# Editing a nanobody against a cold shock domain-containing protein

The target was a cold shock domain-containing protein from an Acidimicrobiales bacterium.

Target sequence: MAGGTGRVEVWHPDEGWGVIVADGAPGPIWAHLSVIEGSSYRPLDVDDLVDVEWEPASQDDFDLRATWVRPTTPRPEERAP

Starting nanobody, numbered sequentially along the chain: QVQLQESGGGLVQAGGSLRLSCTYSGQTVLIKWMGWFRQAPGKERETVATIKFRDDSTQYADAVKGRFTISRDNAKDTVYLEMNSLKPEDTAVYYCASKLYGSRSSNYLNWGQGTQVTVSS

This is the structural model for those sequences.
Amino acid sequence: MAGGTGRVEVWHPDEGWGVIVADGAPGPIWAHLSVIEGSSYRPLDVDDLVDVEWEPASQDDFDLRATWVRPTTPRPEERAP
Amino acid sequence: QVQLQESGGGLVQAGGSLRLSCTYSGQTVLIKWMGWFRQAPGKERETVATIKFRDDSTQYADAVKGRFTISRDNAKDTVYLEMNSLKPEDTAVYYCASKLYGSRSSNYLNWGQGTQVTVSS
Repeated sequence: MAGGTGRVEVWHPDEGWGVIVADGAPGPIWAHLSVIEGSSYRPLDVDDLVDVEWEPASQDDFDLRATWVRPTTPRPEERAP
Repeated sequence: QVQLQESGGGLVQAGGSLRLSCTYSGQTVLIKWMGWFRQAPGKERETVATIKFRDDSTQYADAVKGRFTISRDNAKDTVYLEMNSLKPEDTAVYYCASKLYGSRSSNYLNWGQGTQVTVSS
């Protein structure tokens, strides 16, 4: 399992997935909300910093899928859904 | 989103050469591939050449193989189309386009504004 630090590039809250760009990854990583540590209690947002692990996969037109995501950016203020 | 800006079009004599440039900006880490397309008056827009960003692999329309070269310079955020041995049938508006990872179904490609290439005999 490959891993590194990354940043959320895109997040689709209505569909529960997004795209992470990570150090050491050969391309963008498709990430589903189900792999976020702490579940949906702390949803991701664009520009959040994360730790991420990924695997090769065919997900939509992506070549990489996240297997685990841990948000690392503190959020002193968030808008409610 | 990715913004694209073409340049380098113009008038050139048959047998001549021209290089088109397409600068890209925005969420460029999401670019899967870019390409050049062209549309002559009264004809449908057609693919000319594409380049995949992961490995720089290229594909070309049969009509331009051996004459045109697509390339990119990552340091300048620019994709080029070098056009050699130009023919009058290459006359068209040339468009730069990008395909992004995770594109929504209603908008599969991002397009530039186009640049005119006119090849006189």

All structures and changes in binding described here were computed, not measured.

## Trial 1: Y108E

Y108E was flagged as probably binding more tightly than the starting design. Position 108 lies in the binder's CDR3, and neither tyrosine nor glutamate made a steady contact with the target there. The new contacts appeared elsewhere in the loop. The backbone of binder G102 formed a hydrogen bond to target H12, while binder R104 packed against that histidine and formed a salt bridge with target D14.

The benefit therefore seems to have been indirect, perhaps arising from a change in how CDR3 settled against the target. Y108E was kept, and this variant became the incumbent, the design to be edited and compared against next.

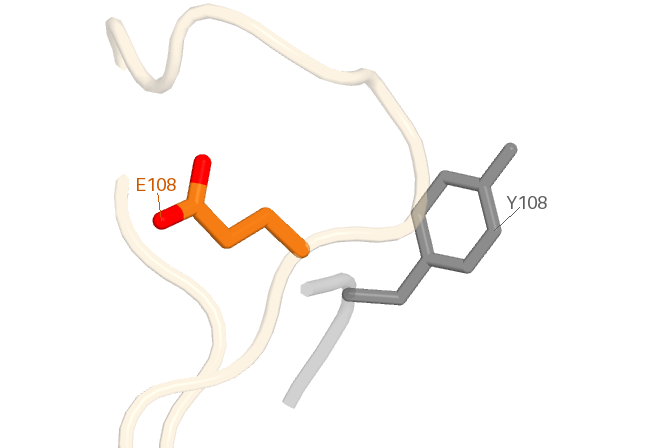
Y108E in close-up, with the old side chain in gray and the new one in orange; target residues, blue in the close-ups, are too distant to be drawn here. These views use one predicted model apiece and draw its polar contacts as dashes; a bond that most other predictions lack is treated as absent in the text.

## Trial 2: L30A+R54Y

Carrying L30A+R54Y, the binder was predicted to be far weaker than the incumbent. L30, in CDR1, had packed against target E9, and R54, in CDR2, had formed a salt bridge with target D63. The variant could not be placed reliably on the target, so its contacts were unknown.

Alanine removes most of leucine's packing surface, and tyrosine has no positive charge to offer an aspartate. Either loss could have mattered, and both edits were discarded.

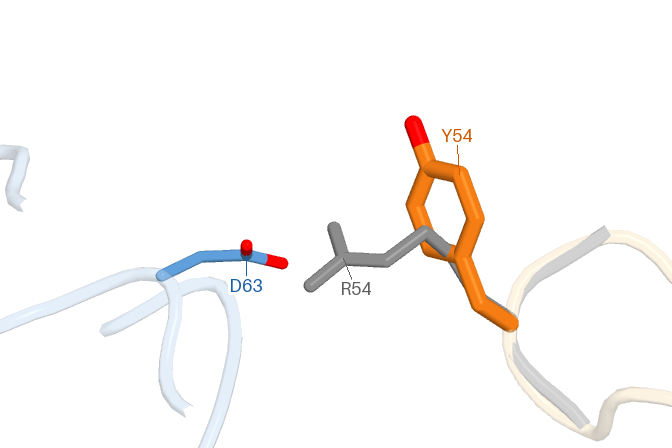
R54Y beside target D63, with the variant laid onto the earlier design's pose.

## Trial 3: S103R+R104A

For S103R+R104A, predicted binding moved neither clearly up nor down. In CDR3, S103 had only grazed target H12 and W17, whereas the new arginine packed against W17 and formed a salt bridge with target E15. Binder position 104 gave up its contacts with target H12 and D14. As alanine, it packed against target D60 and made a backbone hydrogen bond to it.

Nearby, binder K99 gained a salt bridge with target D61, and binder G102 exchanged its hydrogen bond to target H12 for one to the backbone of D61. Moving the positive charge along by one residue apparently traded one set of contacts for another of similar value. The incumbent was retained.

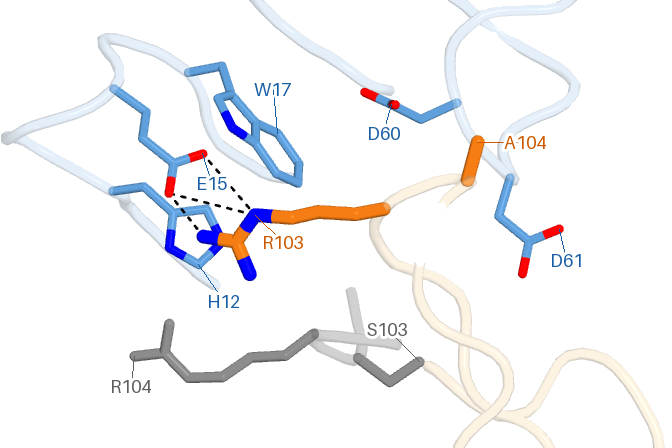
S103R+R104A with target H12, E15, W17, D60 and D61, the old binder laid onto the new pose.

## Trial 4: L30R+K99N

The computed effect of L30R+K99N was a large reduction in binding. Binder L30 had rested against target E9, while K99, in CDR3, had made only marginal contact with target D61. No dependable binding arrangement emerged for the variant.

An arginine near a glutamate might seem attractive, but position 30 also lies near the target's V10, V19 and V21, where a long, charged side chain may fit poorly. K99N also removed a positive charge near an acidic loop, so the loss could not be assigned to one edit. Neither was kept.

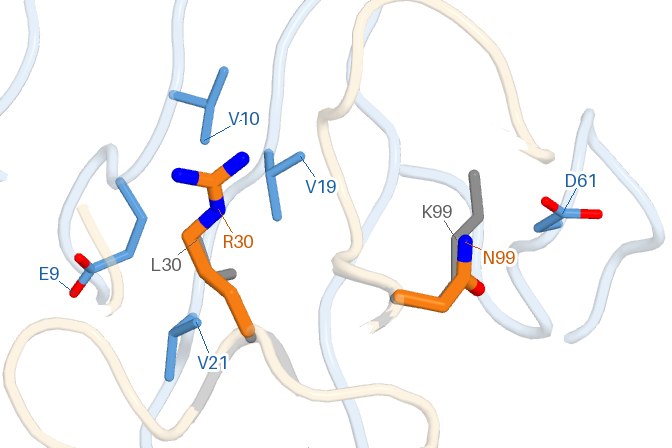
L30R+K99N with target E9, V10, V19, V21 and D61, the variant laid onto the earlier design's pose.

## Trial 5: R54H+S103Y

R54H+S103Y was classed as lowering predicted affinity. Histidine replaced the arginine that had paired with target D63, and tyrosine replaced the small serine at the edge of target H12 and W17. The variant's position on the target was uncertain.

Histidine is shorter than arginine and mostly uncharged at neutral pH, making it a poor substitute in a salt bridge. The tyrosine may also have been awkward, although arginine had shown that position 103 could hold a large residue in another context. Both edits were dropped.

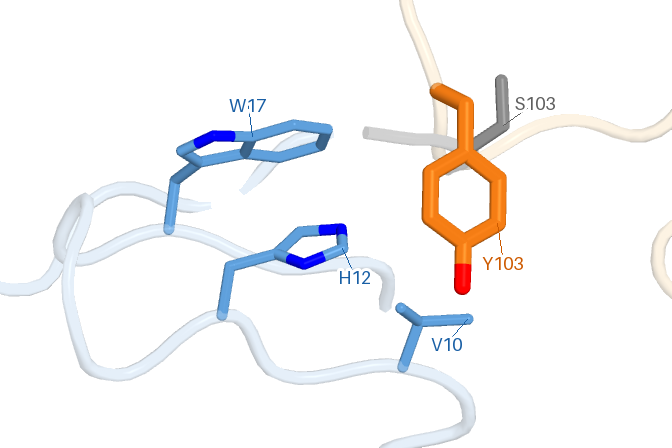
S103Y with target V10, H12 and W17.

## Trial 6: L30A+Y101R

According to the prediction, the L30A+Y101R variant bound far worse than the incumbent. Binder L30 had packed against target E9, and Y101, in CDR3, against target P28 and F62. With both replaced, the model gave no trustworthy complex.

An aromatic ring offers proline and phenylalanine a broad, largely nonpolar face, which a flexible, charged arginine may not reproduce. However, L30A had also been present in an earlier large loss, so the cost of Y101R itself remained unknown. The pair was set aside.

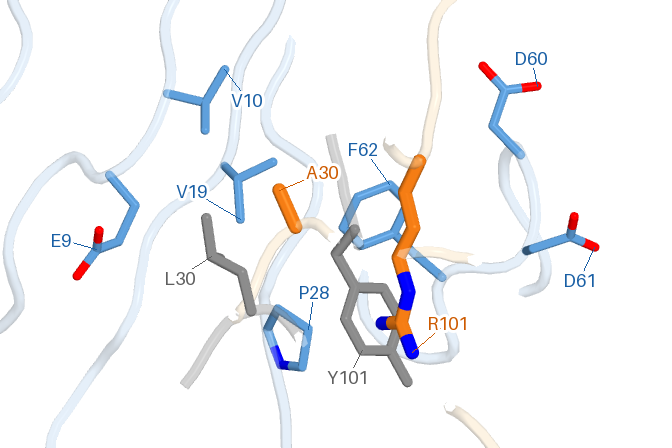
L30A+Y101R with target E9, V10, V19, P28, D60, D61 and F62.

## Trial 7: L30Y+S103R

L30Y+S103R was marked as probably binding more loosely than the incumbent. The edits enlarged both the leucine against target E9 and the serine beside target H12 and W17, and the resulting complex was too uncertain for its contacts to be read.

Because S103R had been tolerated alongside R104A, suspicion fell more on the tyrosine, whose rigid ring may not suit the space that leucine occupied. This was only an inference, since R103 now had a second arginine beside it. Neither edit went forward.

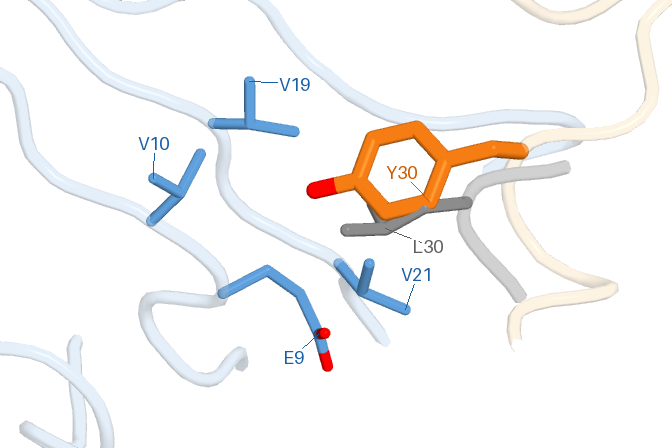
L30Y with target E9, V10, V19 and V21.

## Trial 8: K32S

With K32S, the binder was expected to be about as strong as the incumbent. K32, in CDR1, had formed a salt bridge with target D61. Serine made no steady contact, but binder Y101 gained packing against the same aspartate.

This single edit showed that the salt bridge was dispensable in this modelled setting. Exposed ion pairs often contribute little because water competes for both charges, and the added tyrosine contact may have offset any loss. With no clear gain, K32 stayed.

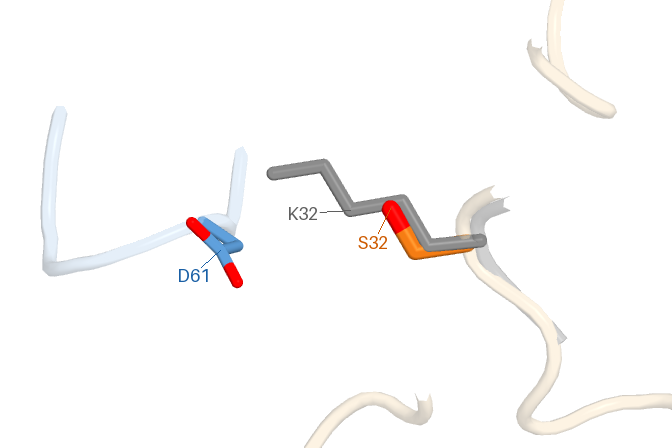
K32S beside target D61.

## Trial 9: K99Q+R104Q

With K99Q+R104Q, the direction of predicted binding was downward. Binder K99 had been at the fringe of target D61, while R104 had packed against target H12 and paired with D14. The variant had no well-defined placement.

Glutamine preserves much of the length and polarity of these side chains but none of their charge. Removing two positive charges from CDR3 plausibly weakened its attraction to an acidic surface. By comparison, the tolerated R104A had come with a replacement arginine next door. The incumbent stood.

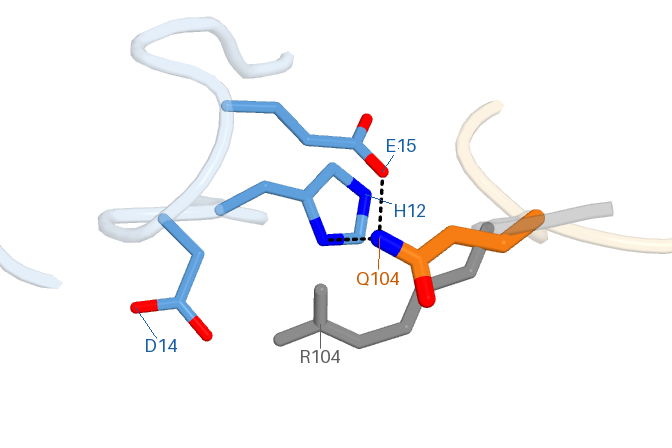
R104Q with target H12, D14 and E15.

## Trial 10: R54K+S103E

What R54K+S103E did, in the model, was strengthen binding. Lysine at binder position 54 preserved the salt bridge with target D63, a pairing that calls for the positive charge tyrosine and histidine had lacked. Glutamate at position 103 only brushed target W17, where serine had brushed both H12 and W17.

These contacts did not explain the gain, and neither edit could be credited alone. The result did show that an acidic residue was acceptable at a peripheral position, even against an acidic target. Both edits joined Y108E in the incumbent.

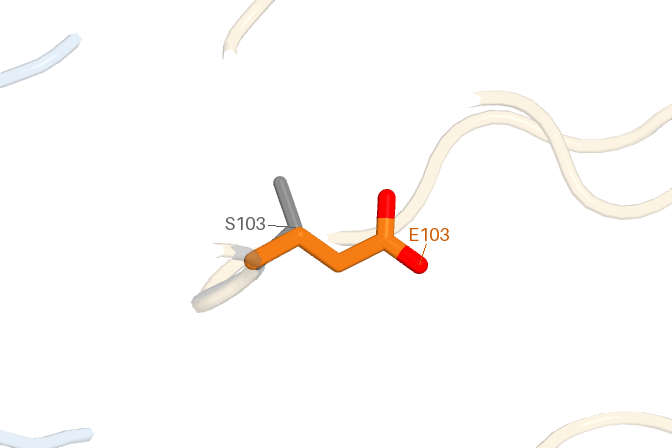
S103E, with no target residue near enough to be drawn.

## Trial 11: L30I+Y101F

The L30I+Y101F variant was predicted to have lower affinity than the incumbent. Binder L30 had packed against target E9 and V19, whereas isoleucine reached only E9. Phenylalanine at position 101 kept the packing against target P28 and F62 and added D61. Elsewhere in CDR1, binder Q27 lost its hydrogen bond to the backbone of target E9.

Both edits were conservative, and the binder still had a defined place on the target. The loss could have reflected the thinner CDR1 contacts, the missing tyrosine hydroxyl, or both. The pair was not adopted.

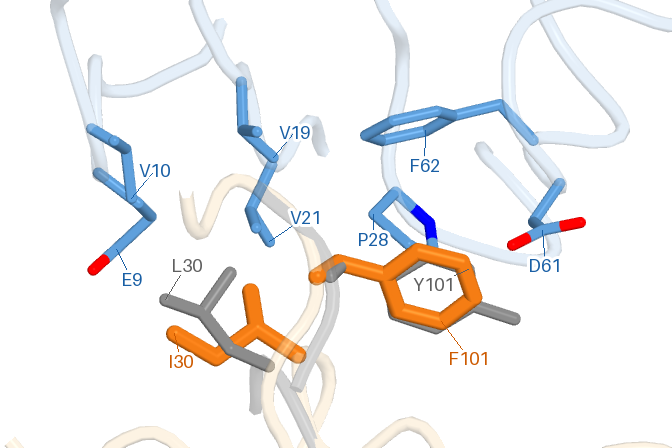
L30I+Y101F with target E9, V10, V19, V21, P28, D61 and F62.

## Trial 12: L30F+G102H

The prediction for L30F+G102H was much worse binding than the incumbent's. Binder L30 had contacted target E9 and V19, and the backbone of G102 had hydrogen-bonded to target H12. No convincing complex was obtained after the edits.

Phenylalanine, like tyrosine, may have been too bulky at position 30. Glycine permits close approach and unusual backbone angles, and histidine could have interfered with either. Both edits were rejected, with their separate costs unresolved.

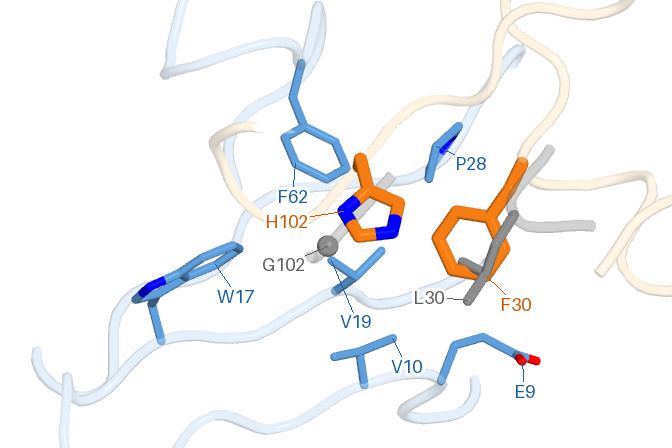
L30F+G102H with target E9, V10, W17, V19, P28 and F62.

## Trial 13: V29K+L30I

V29K+L30I was flagged as probably binding far more tightly than the incumbent. In CDR1, V29 had packed against target E9 and V21, and lysine retained only the V21 contact. Isoleucine at position 30 kept target E9 and exchanged V19 for P28.

Lysine can pack through its hydrocarbon stem while presenting a positive charge to an acidic neighborhood. That may have helped, although no salt bridge appeared and the contacts alone did not account for so large a gain. L30I had now featured in both a loss and a gain, so its value could not be judged apart from its partner. Both edits entered the incumbent.

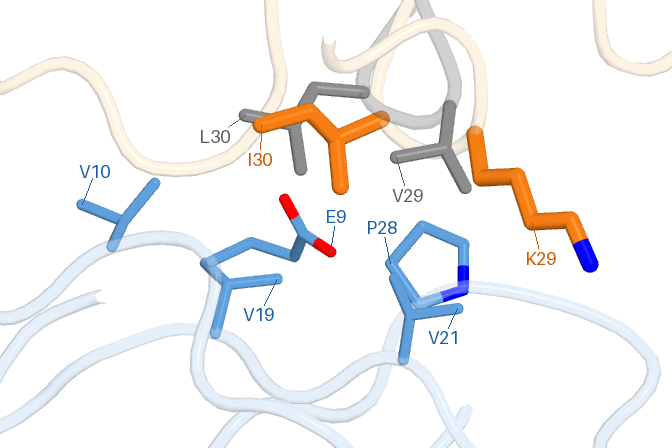
V29K+L30I with target E9, V10, V19, V21 and P28.

## Trial 14: K99R+R104K

Carrying K99R+R104K, the binder was predicted to be stronger than the incumbent. Neither lysine nor arginine at position 99 contacted the target steadily. Binder R104 had packed against and hydrogen-bonded to target H12 and formed salt bridges with D14 and E15, whereas lysine kept only the bridge to E15.

Predicted binding thus improved despite a loss of contacts, which left the cause unclear. Unlike the double glutamine variant, this one preserved both positive charges, suggesting that charge mattered more than arginine's particular network. Both edits were carried forward.

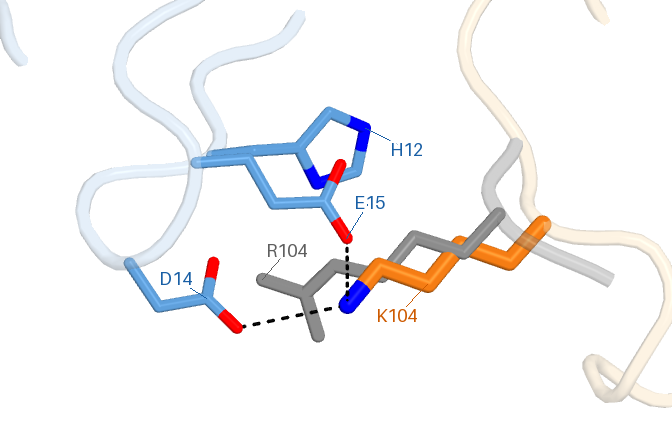
R104K with target H12, D14 and E15.

## Trial 15: K54N+G102E

For K54N+G102E, computed binding fell sharply. Binder K54 had paired with target D63, and the G102 backbone had bonded to target H12. The variant could not be positioned with confidence.

Asparagine removed the charge at position 54, while glutamate put bulk and negative charge where there had been no side chain. The result agreed with earlier losses involving each position, though it isolated neither. The incumbent was unchanged.

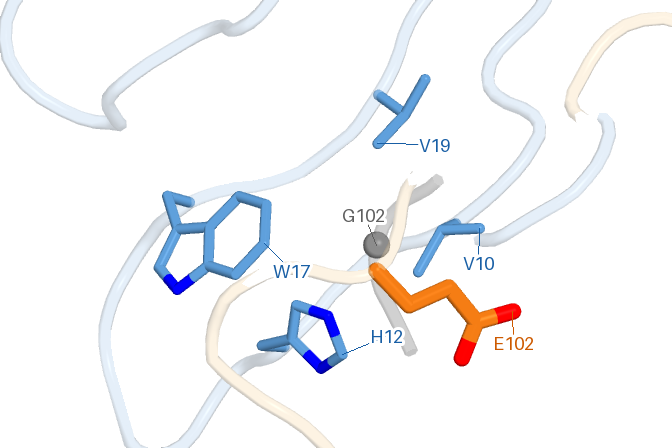
G102E with target V10, H12, W17 and V19.

## Trial 16: K32R+Y101H

The modelled effect of K32R+Y101H was to reduce binding greatly. Arginine at binder position 32 reproduced lysine's packing and salt bridge with target D61. Histidine at position 101 still packed against target P28 and F62, but hydrogen-bonded to D61 where tyrosine had packed against it.

So similar a set of contacts did little to explain the size of the loss. Since position 32 had tolerated serine, the smaller, more polar ring at 101 was the likelier cause, although a penalty from arginine was not excluded. Neither edit was kept.

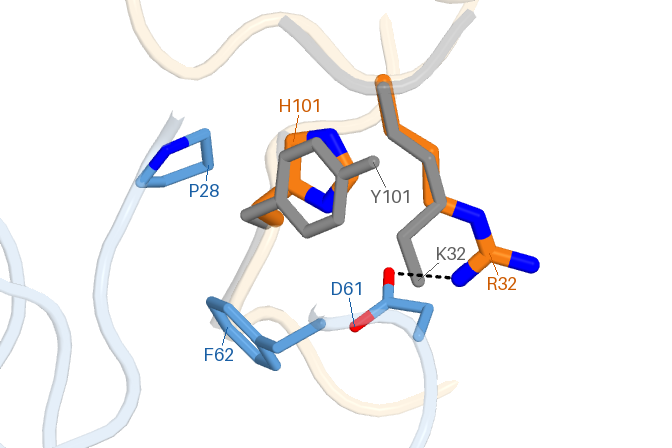
K32R+Y101H with target P28, D61 and F62.

## The final design and the target's preferences

The best design came from trial 14 and carried V29K+L30I+R54K+K99R+S103E+R104K+Y108E. It was predicted to bind far better than the starting nanobody, with a confidently modelled interface.

Final sequence: QVQLQESGGGLVQAGGSLRLSCTYSGQTKIIKWMGWFRQAPGKERETVATIKFKDDSTQYADAVKGRFTISRDNAKDTVYLEMNSLKPEDTAVYYCASRLYGEKSSNELNWGQGTQVTVSS

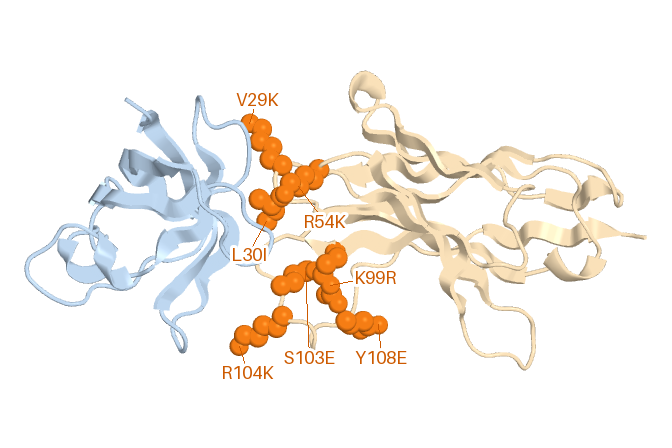
The whole final complex, with the target in pale blue, the binder in pale orange and the side chains that differ from the start as orange spheres.

The predictions favored a binder that packed against the target's nonpolar residues and offered positive charge to the acidic ones around them. In CDR1, Q27 hydrogen-bonded to target E9, K29 lay against target V21, and I30 packed against target E9 and P28. Position 30 appeared to need a medium-sized aliphatic side chain. In CDR3, tyrosine was favored at 101, against target P28, D61 and F62, and glycine at 102, where the backbone bonded to target H12.

Positive residues were favored at binder position 54, opposite target D63, and at 104, opposite target E15. The bridge from binder K32 to target D61 was more expendable. At the margins, the best design had arginine at 99 and glutamate at 103 and 108.

The predictions argued against alanine, arginine or an aromatic ring at binder position 30, replacement of Y101 or G102, and neutralizing position 54 or both 99 and 104. Each of these warnings rests on paired edits, so it marks a likely risk whose individual cost remains unknown.